User: The target is the FAD assembly factor SdhE from Pseudomonadota.

Target sequence: MNEQQRIRRERLRWHCRRALLELDIVFQRFWAQVGDELDDATAATMERLLEMEDHDLWELVSGRSATDDPDIKGLVERLRGLSATVGRN

Starting minibinder sequence: MPYDGLSKEKLLEAALPVLALIIKYIYPIEYEEYVSGVGYEPVKKRYMAKIKRLVKSSDEHLNLVVDMLKEEVPEEAAEMFYLIIKAMKALD

Predicted structure:
């Protein structure tokens, strides 16, 4: 991972700090799963996703709303898996 | 309930240190900012906003958040936070 990718990753982690505690938990789980391996496509998609306001973001991540953007849809499906409690399918 | 009879101000005062403990397990860097005092007031405002949003949320939503917390933090901290928020909700 080069220095520019490291800076981009840290900026994204900072923007994952939200007003809704449930979003903080989902993003913490995401970063624990990703570790140091964040590809450029996922990073670009996250930059767009994190521009959403917290309420709209939670509705999307929790499955109460949907999106037609195929890149965001793929990332959101991953995040939805992380919003569940341990021991759920 | 162990928090019954307290004012909203007392309940908020009780919730802040419990939430700070919870944040220590989720975001250790933000907890260090809170403790060091460098970003204290902005961090405190963010913590208060989180509490207020949960107080306004449905009981079902609060239960979901507490269940998620139990996977990340000591269960006693999650239960203590739950009881304080429930007491605040009862005061509408």
């Amino acid at each position: 991972m080069n220095e520019q990718q490291r800076i981009r990753r840290e900026r994204l982690r900072w923007h994952c700090r939200r007003a809704l505690l449930e979003l903080d938990i989902v993003f913490q789980r995401f970063w624990a799963q990703v570790g140091d391996e964040l590809d450029d496509a996922t990073a670009a998609t996250m930059e767009r996703l994190l521009e959403m306001e917290d309420h709209d973001l939670w509705e999307l991540v929790s499955g109460r709303s949907a999106t037609d953007d195929p890149d965001i849809k793929g990332l959101v499906e991953r995040l939805r898996g992380l919003s569940a409690t341990v021991g759920r399918n | 309930m162990p928090y019954d009879g307290l004012s909203k101000e007392k309940l908020l005062e009780a919730a802040l240190p419990v939430l700070a403990l919870i944040i220590k397990y989720i975001y250790p860097i933000e907890y260090e900012e809170y403790v060091s005092g460098v970003g204290y007031e902005p961090v405190k405002k963010r913590y208060m906003a989180k509490i207020k949003r949960l107080v306004k949320s449905s009981d079902e939503h609060l239960n979901l958040v507490v269940d998620m917390l139990k996977e990340e933090v000591p269960e006693e901290a999650a239960e203590m936070f739950y009881l304080i928020i429930k007491a605040m909700k009862a005061l509408d």

Expert: Every structure and binding outcome here comes from computation, not measurement.

User: With the starting binder as the reference, what outcome would you anticipate for Ile26Gln + Glu72Phe?

Expert: A large decline in predicted binding. Binder Ile26, in helix 1, rests against target Asp24 and Gln28, which glutamine only grazes. In helix 4, Phe72 keeps the glutamate's contacts with target Ile25 and Arg29 but cannot form its salt bridge to Arg29. The binder also shifts on the target, and either mutation could be responsible.

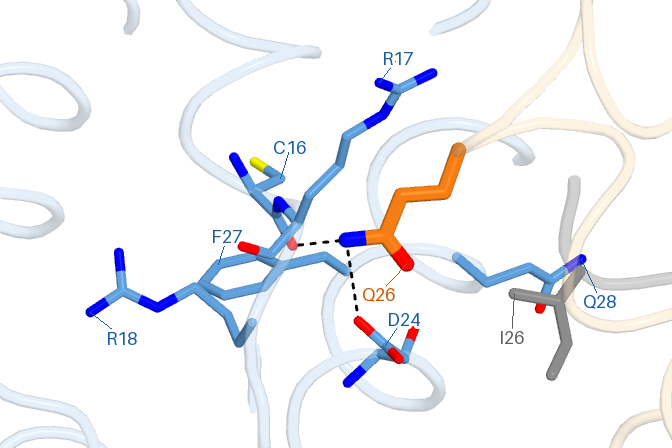
Ile26Gln near target Arg17, Asp24 and Gln28, with the old binder laid onto the new pose, the old side chain gray, the new one orange and target residues blue. Here and below, any dashes link polar atoms that lie close in one sampled model; the text follows the consensus of the predictions, so the two can differ.

User: If the binder carried Val65Leu + Glu71Trp, would its predicted binding get stronger?

Expert: No, it is expected to weaken. Both positions lie in binder helix 4. Leu65 trades valine's contact with target Glu22 for one with Leu21, which binder Leu69 stops touching. Trp71 stays against target Val86 and adds hydrogen bonds to Thr85 and Arg88, but these extra bonds do not make a better candidate.

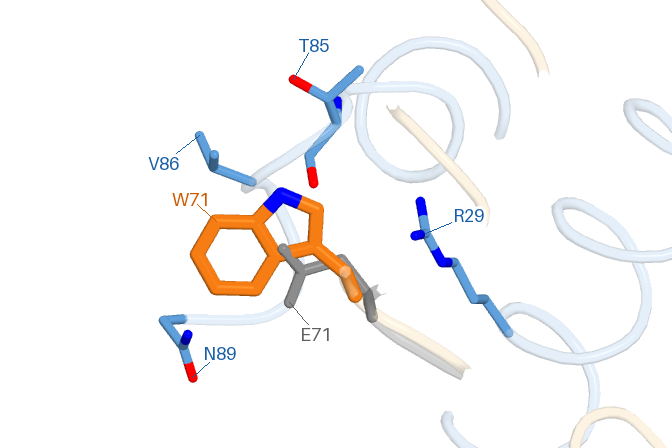
Glu71Trp beside target Arg29, Thr85 and Val86.

User: Evaluate Met68Ile + Leu69Phe against the reference.

Expert: It probably underperforms by a wide margin. In the reference, binder Met68 lies against target Glu22 and Ile25, while its helix 4 neighbor Leu69 meets target Leu21 and Ile25. The candidate cannot be placed reliably, so its contacts are unknown. A branched side chain and a bulky ring may fit this patch poorly.

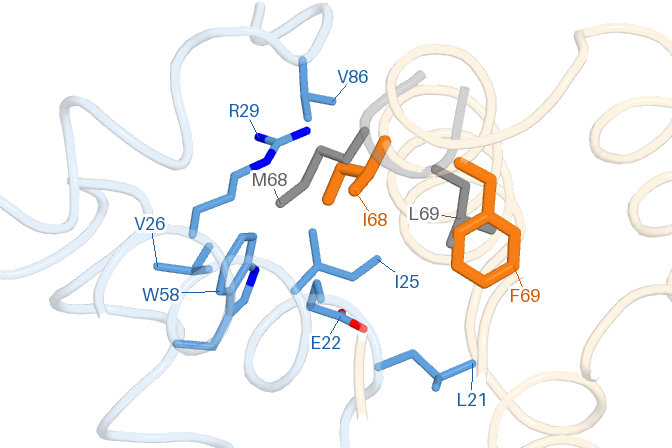
Met68Ile + Leu69Phe with target Leu21, Glu22, Ile25 and Arg29.

User: Which direction does predicted binding move with Leu64Arg + Asp67Thr + Leu69Met?

Expert: Downward. Along binder helix 4, Arg64 keeps leucine's contact with target Trp58 and adds a salt bridge to Glu22, while position 67 still only brushes target Thr85. Binder Met69 loses most of leucine's contact with target Leu21 and Ile25. That looser hydrophobic fit may outweigh the new charge pair.

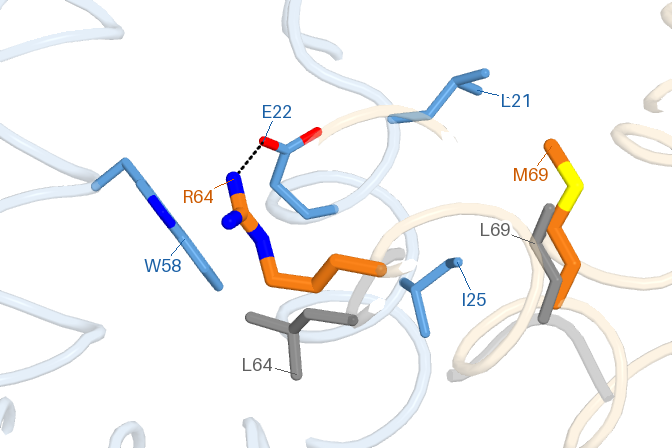
Leu64Arg + Leu69Met with target Leu21, Glu22, Ile25 and Trp58.

User: Real talk, is Tyr27Asp bad news for binding?

Expert: No, good news: predicted binding rises. Tyr27, in a binder loop, leans on target Arg17 and Asp24 and hydrogen-bonds to the target backbone. Aspartate gives that up for a salt bridge with Arg17, and binder Lys50 gains contact with target Leu21. A small acid seems to suit the arginine better than an aromatic ring does. This candidate becomes the reference.

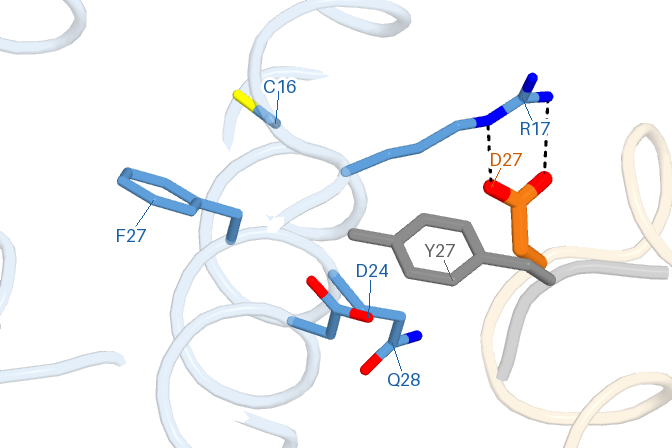
Tyr27Asp beside target Cys16, Arg17 and Asp24.

User: What would you anticipate from Leu54Asn + Met68Val?

Expert: A steep decline in modelled binding. Binder position 54, in helix 3, hardly reaches the target with either residue. Binder Met68 spans target Glu22, Ile25 and Trp58, with a backbone hydrogen bond to Arg29, whereas valine reaches only Ile25. Binder Val65 and Leu69 lose contacts too. The shorter side chain is a plausible cause, though Leu54Asn may contribute.

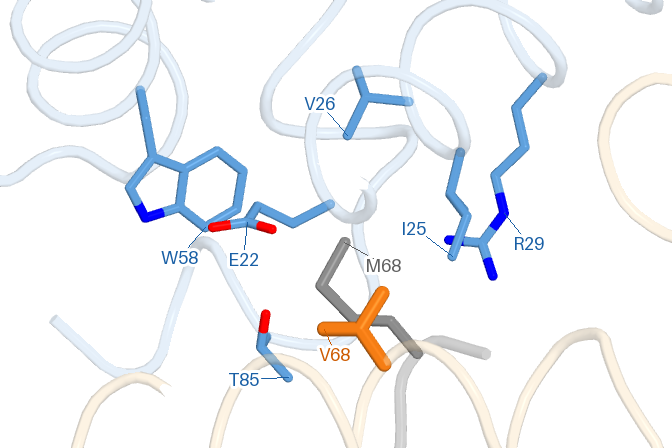
Met68Val among target Glu22, Ile25, Arg29 and Trp58.

User: Would Phe81Leu make binding stronger?

Expert: No, it is predicted to stay about the same. Phe81, in binder helix 5, touches target Leu21, while leucine makes no lasting contact. Binder Arg53 meanwhile gains a hydrogen bond to the backbone of target Ala19. The ring appears dispensable, but the mutation is not kept.

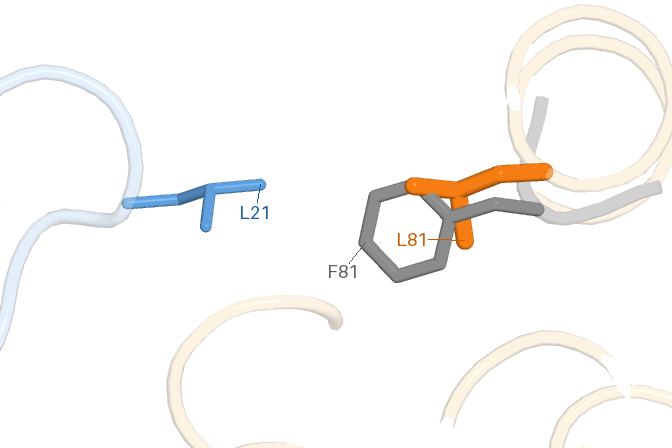
Phe81Leu near target Leu21.

User: How does Ile29Asp + Arg53Asn compare with the reference?

Expert: It probably outperforms it, and both mutations carry forward. In binder helix 3, Arg53 simply rests on target Ala19, whereas asparagine hydrogen-bonds to that residue's backbone and touches Leu20. Binder Ala49 gains contact with target Ala19, and binder Lys50 with target Leu20 and Asp24, suggesting a snugger helix. Binder Asp29, in helix 2, only skims target Arg17, as isoleucine does, though its charge could help.

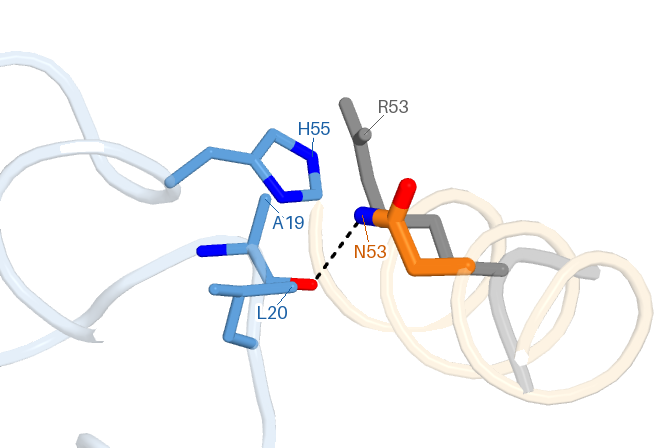
Arg53Asn beside target Ala19, Leu20 and His55.

User: Which way does binding go with Ile26Met + Arg46Lys?

Expert: Downward, in the predictions. Binder Met26 keeps target Asp24 and Ile25 but loses Gln28. In helix 3, binder Arg46 lies against target Arg17 despite their like charges, and lysine largely gives up that contact. Binder Lys50 also loses packing against target Leu20 and Asp24, so a generally looser fit may be the cause.

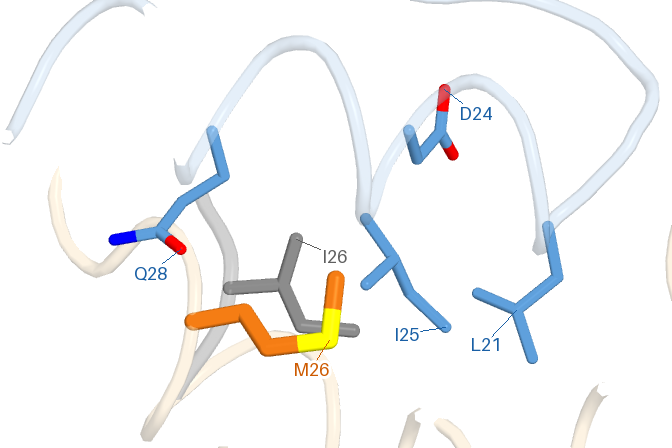
Ile26Met near target Asp24, Ile25 and Gln28.

User: Is Lys50Arg + Met68Tyr bad news?

Expert: Yes, computed binding suffers. Binder Lys50, in helix 3, runs along target Ala19, Leu20, Leu21 and Asp24. Arginine preserves its salt bridge to Asp24 and its hydrogen bond to the target's Arg18 backbone, but nestles only against Ala19. Binder Tyr68 keeps target Ile25 and exchanges Glu22, Arg29 and Trp58 for Ser83 and Thr85. Either change in fit could matter.

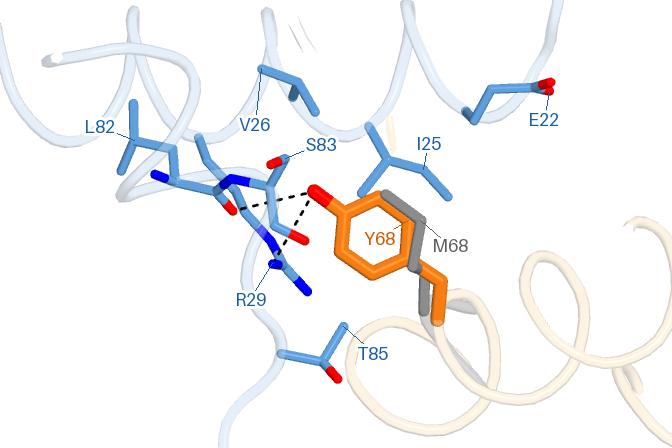
Met68Tyr among target Glu22, Ile25, Ser83 and Thr85.

User: If you tried Ile23Met + Ile26Tyr + Asp92Gln, what would you expect?

Expert: An improvement in predicted binding, making this the new reference. In binder helix 1, Ile23 scarcely reaches target Leu21, while the longer methionine settles against target Asp24. Binder Tyr26 gives up Asp24 but still covers target Ile25 and Gln28. The binder's terminal residue 92 has no stable contact in either form. The helix 1 pair is the likelier source of the gain, though neither is tested alone.

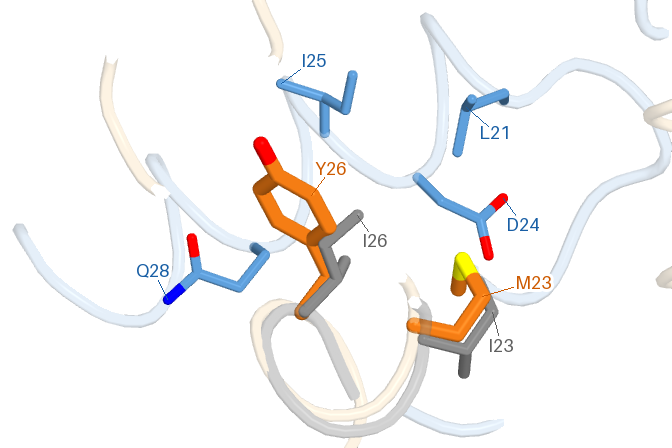
Ile23Met + Ile26Tyr with target Leu21, Asp24, Ile25 and Gln28.

User: If the binder carried Val65Tyr, would it bind more tightly?

Expert: No, it is predicted to bind far more weakly. Binder Val65 fits against target Leu21 and Glu22. Tyrosine leaves Leu21 and lies on Glu22 and Trp58, the very target residues that binder Met68 now loses. The large ring seems to crowd out its helix 4 neighbor.

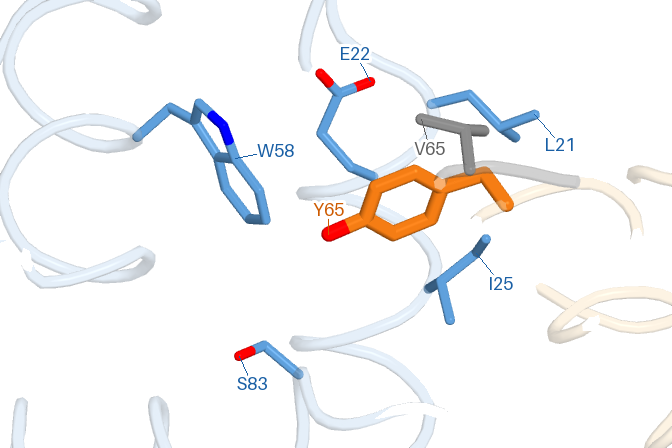
Val65Tyr among target Leu21, Glu22 and Trp58.

User: How do you rate Leu19Trp + Arg46Asn against the reference?

Expert: It probably falls far short. Binder position 19, in helix 1, touches target Leu21 with either side chain. Binder Asn46 loses arginine's contact with target Arg17 and merely grazes Arg18, while binder Met23 and Ala49 lose their contacts too. Added bulk at 19, lost reach at 46, or both could explain it.

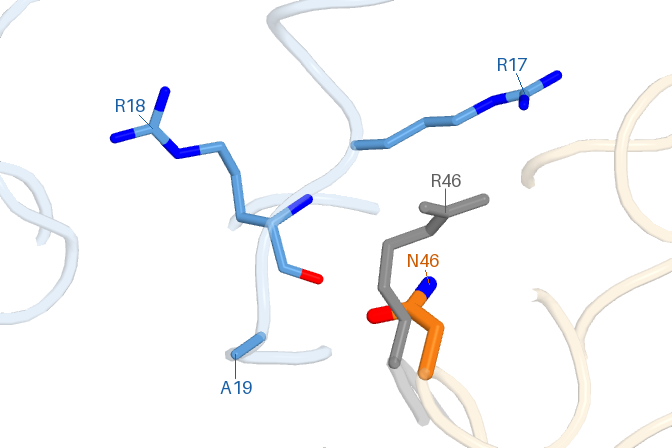
Arg46Asn near target Arg17, Arg18 and Ala19.

User: Where does binding move with Leu69Ile?

Expert: Nowhere; the prediction stays flat. Binder Leu69 meets target Leu21 and Ile25, and isoleucine retains only Leu21. A similarly sized hydrophobic residue that holds this contact appears sufficient. The reference keeps leucine.

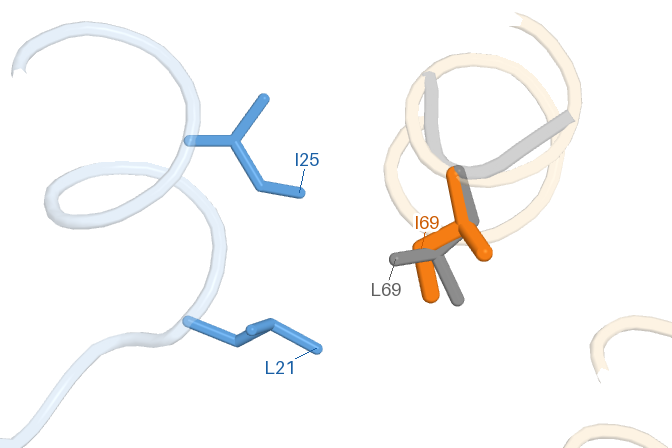
Leu69Ile beside target Leu21 and Ile25.

User: Frankly, does Tyr26Asn + Met68Leu + Glu72Tyr hurt?

Expert: Yes, predicted binding suffers badly. The mutations replace binder Tyr26, which covers target Ile25 and Gln28, binder Met68, which stretches from target Glu22 to Thr85, and binder Glu72, which pairs with target Arg29. No trustworthy arrangement of the complex emerges, so contacts cannot show which change matters most.

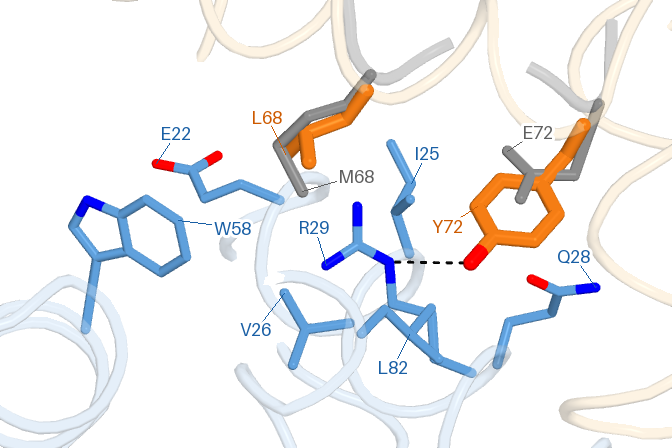
Met68Leu + Glu72Tyr with target Glu22, Ile25, Arg29 and Trp58.

User: What outcome would you anticipate for Tyr26Phe + Lys50Tyr?

Expert: A sharp decline in computed binding. Binder Phe26 preserves the contacts with target Ile25 and Gln28. Binder Tyr50 covers the same residues as lysine, but replaces the salt bridge to target Asp24 with a hydrogen bond and loses the bond to the Arg18 backbone. Binder Arg46 takes over both lost interactions, yet binder Leu19 and Met23 lose contacts. Removing the lysine is the likelier cause, though it is not isolated.

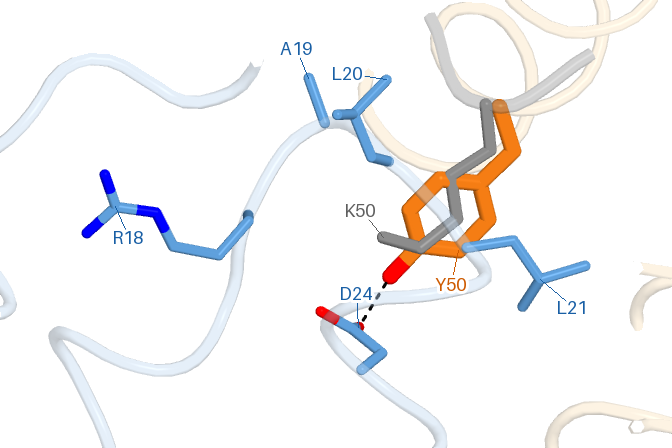
Lys50Tyr along target Arg18, Ala19, Leu20, Leu21 and Asp24.

User: Would Met23His + Asp29Met + Glu72Trp strengthen binding?

Expert: No, it is expected to weaken. Binder His23 hydrogen-bonds to target Asp24 where methionine rests against it, and position 29 remains at the fringe of target Arg17. Binder Trp72 spreads over target Ile25, Gln28, Arg29 and Ala32 but forfeits the salt bridge, and binder Lys50 loses its bond to target Arg18. Removing acids near target arginines may cost more than the added surface returns.

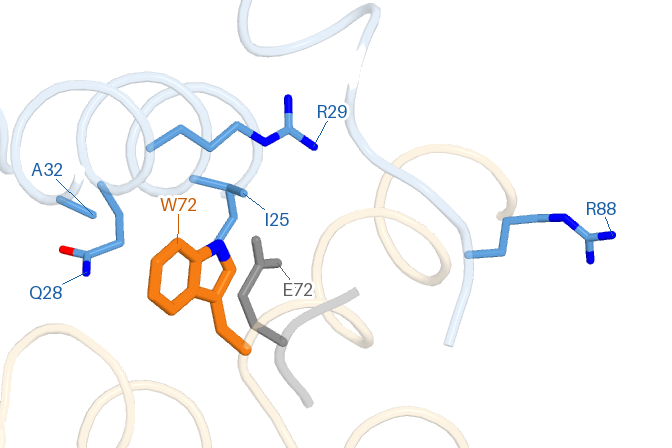
Glu72Trp beside target Ile25, Gln28, Arg29 and Ala32.

User: Evaluate Asp67Thr against the reference.

Expert: It probably matches the reference and is not carried forward. In binder helix 4, threonine sits against target Thr85, which aspartate only brushes, without evident benefit. This hints that the decline with Leu64Arg + Asp67Thr + Leu69Met comes from the other two mutations, although the background differs.

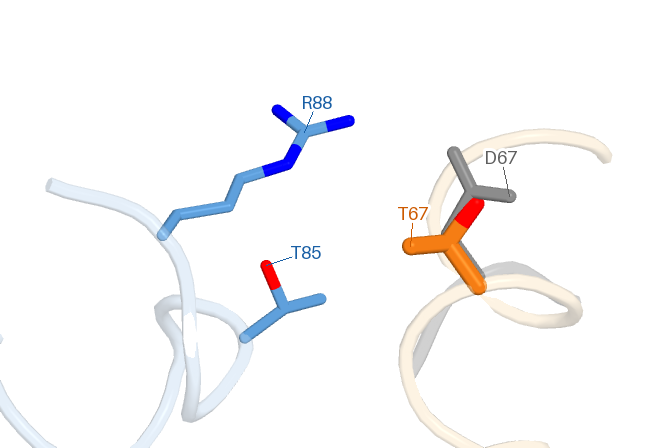
Asp67Thr near target Thr85 and Arg88.

User: Which candidate is best overall, and what does this target want from a binder?

Expert: The best carries Ile23Met + Ile26Tyr + Tyr27Asp + Ile29Asp + Arg53Asn + Asp92Gln. It is predicted to bind far better than the start, with a confidently modelled interface.

Its sequence: MPYDGLSKEKLLEAALPVLALIMKYYDPDEYEEYVSGVGYEPVKKRYMAKIKNLVKSSDEHLNLVVDMLKEEVPEEAAEMFYLIIKAMKALQ

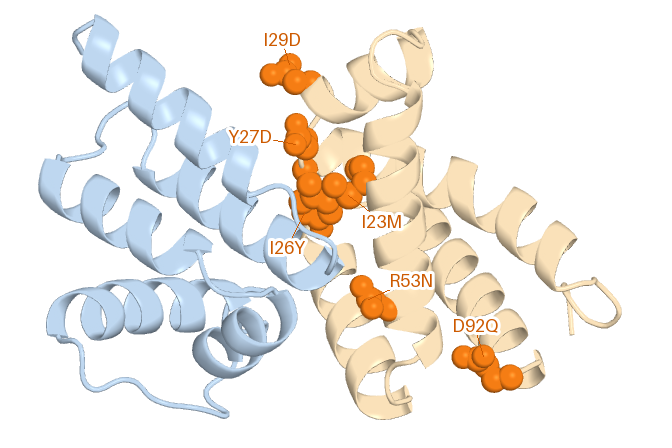
The whole final complex, with the target pale blue, the binder pale orange and side chains that differ from the start as orange spheres.

The predictions favor a closely fitted hydrophobic center over target Leu21, Ile25 and Trp58. On the binder, that means a small Val65, leucine or isoleucine at 69 and a long, flexible Met68, supported by Leu19 and by His61, which hydrogen-bonds to target Glu22. Every candidate replacing Met68 fares worse, though each carries other mutations too.

Around that center they favor complementary charges: binder Asp27 and Glu33 with target Arg17, binder Lys50 with target Asp24, and binder Glu71 and Glu72 with target Arg88 and Arg29, respectively. Binder Asn53, bonded to the target backbone, and Met23 and Tyr26, lying along the target helix, belong to favored combinations.

They argue against a bulky ring at binder position 65 and, less directly, against replacing Lys50, shortening Arg46 or trading Glu72 for an aromatic residue. Extra contacts tend not to help when they come at the expense of existing packing or salt bridges.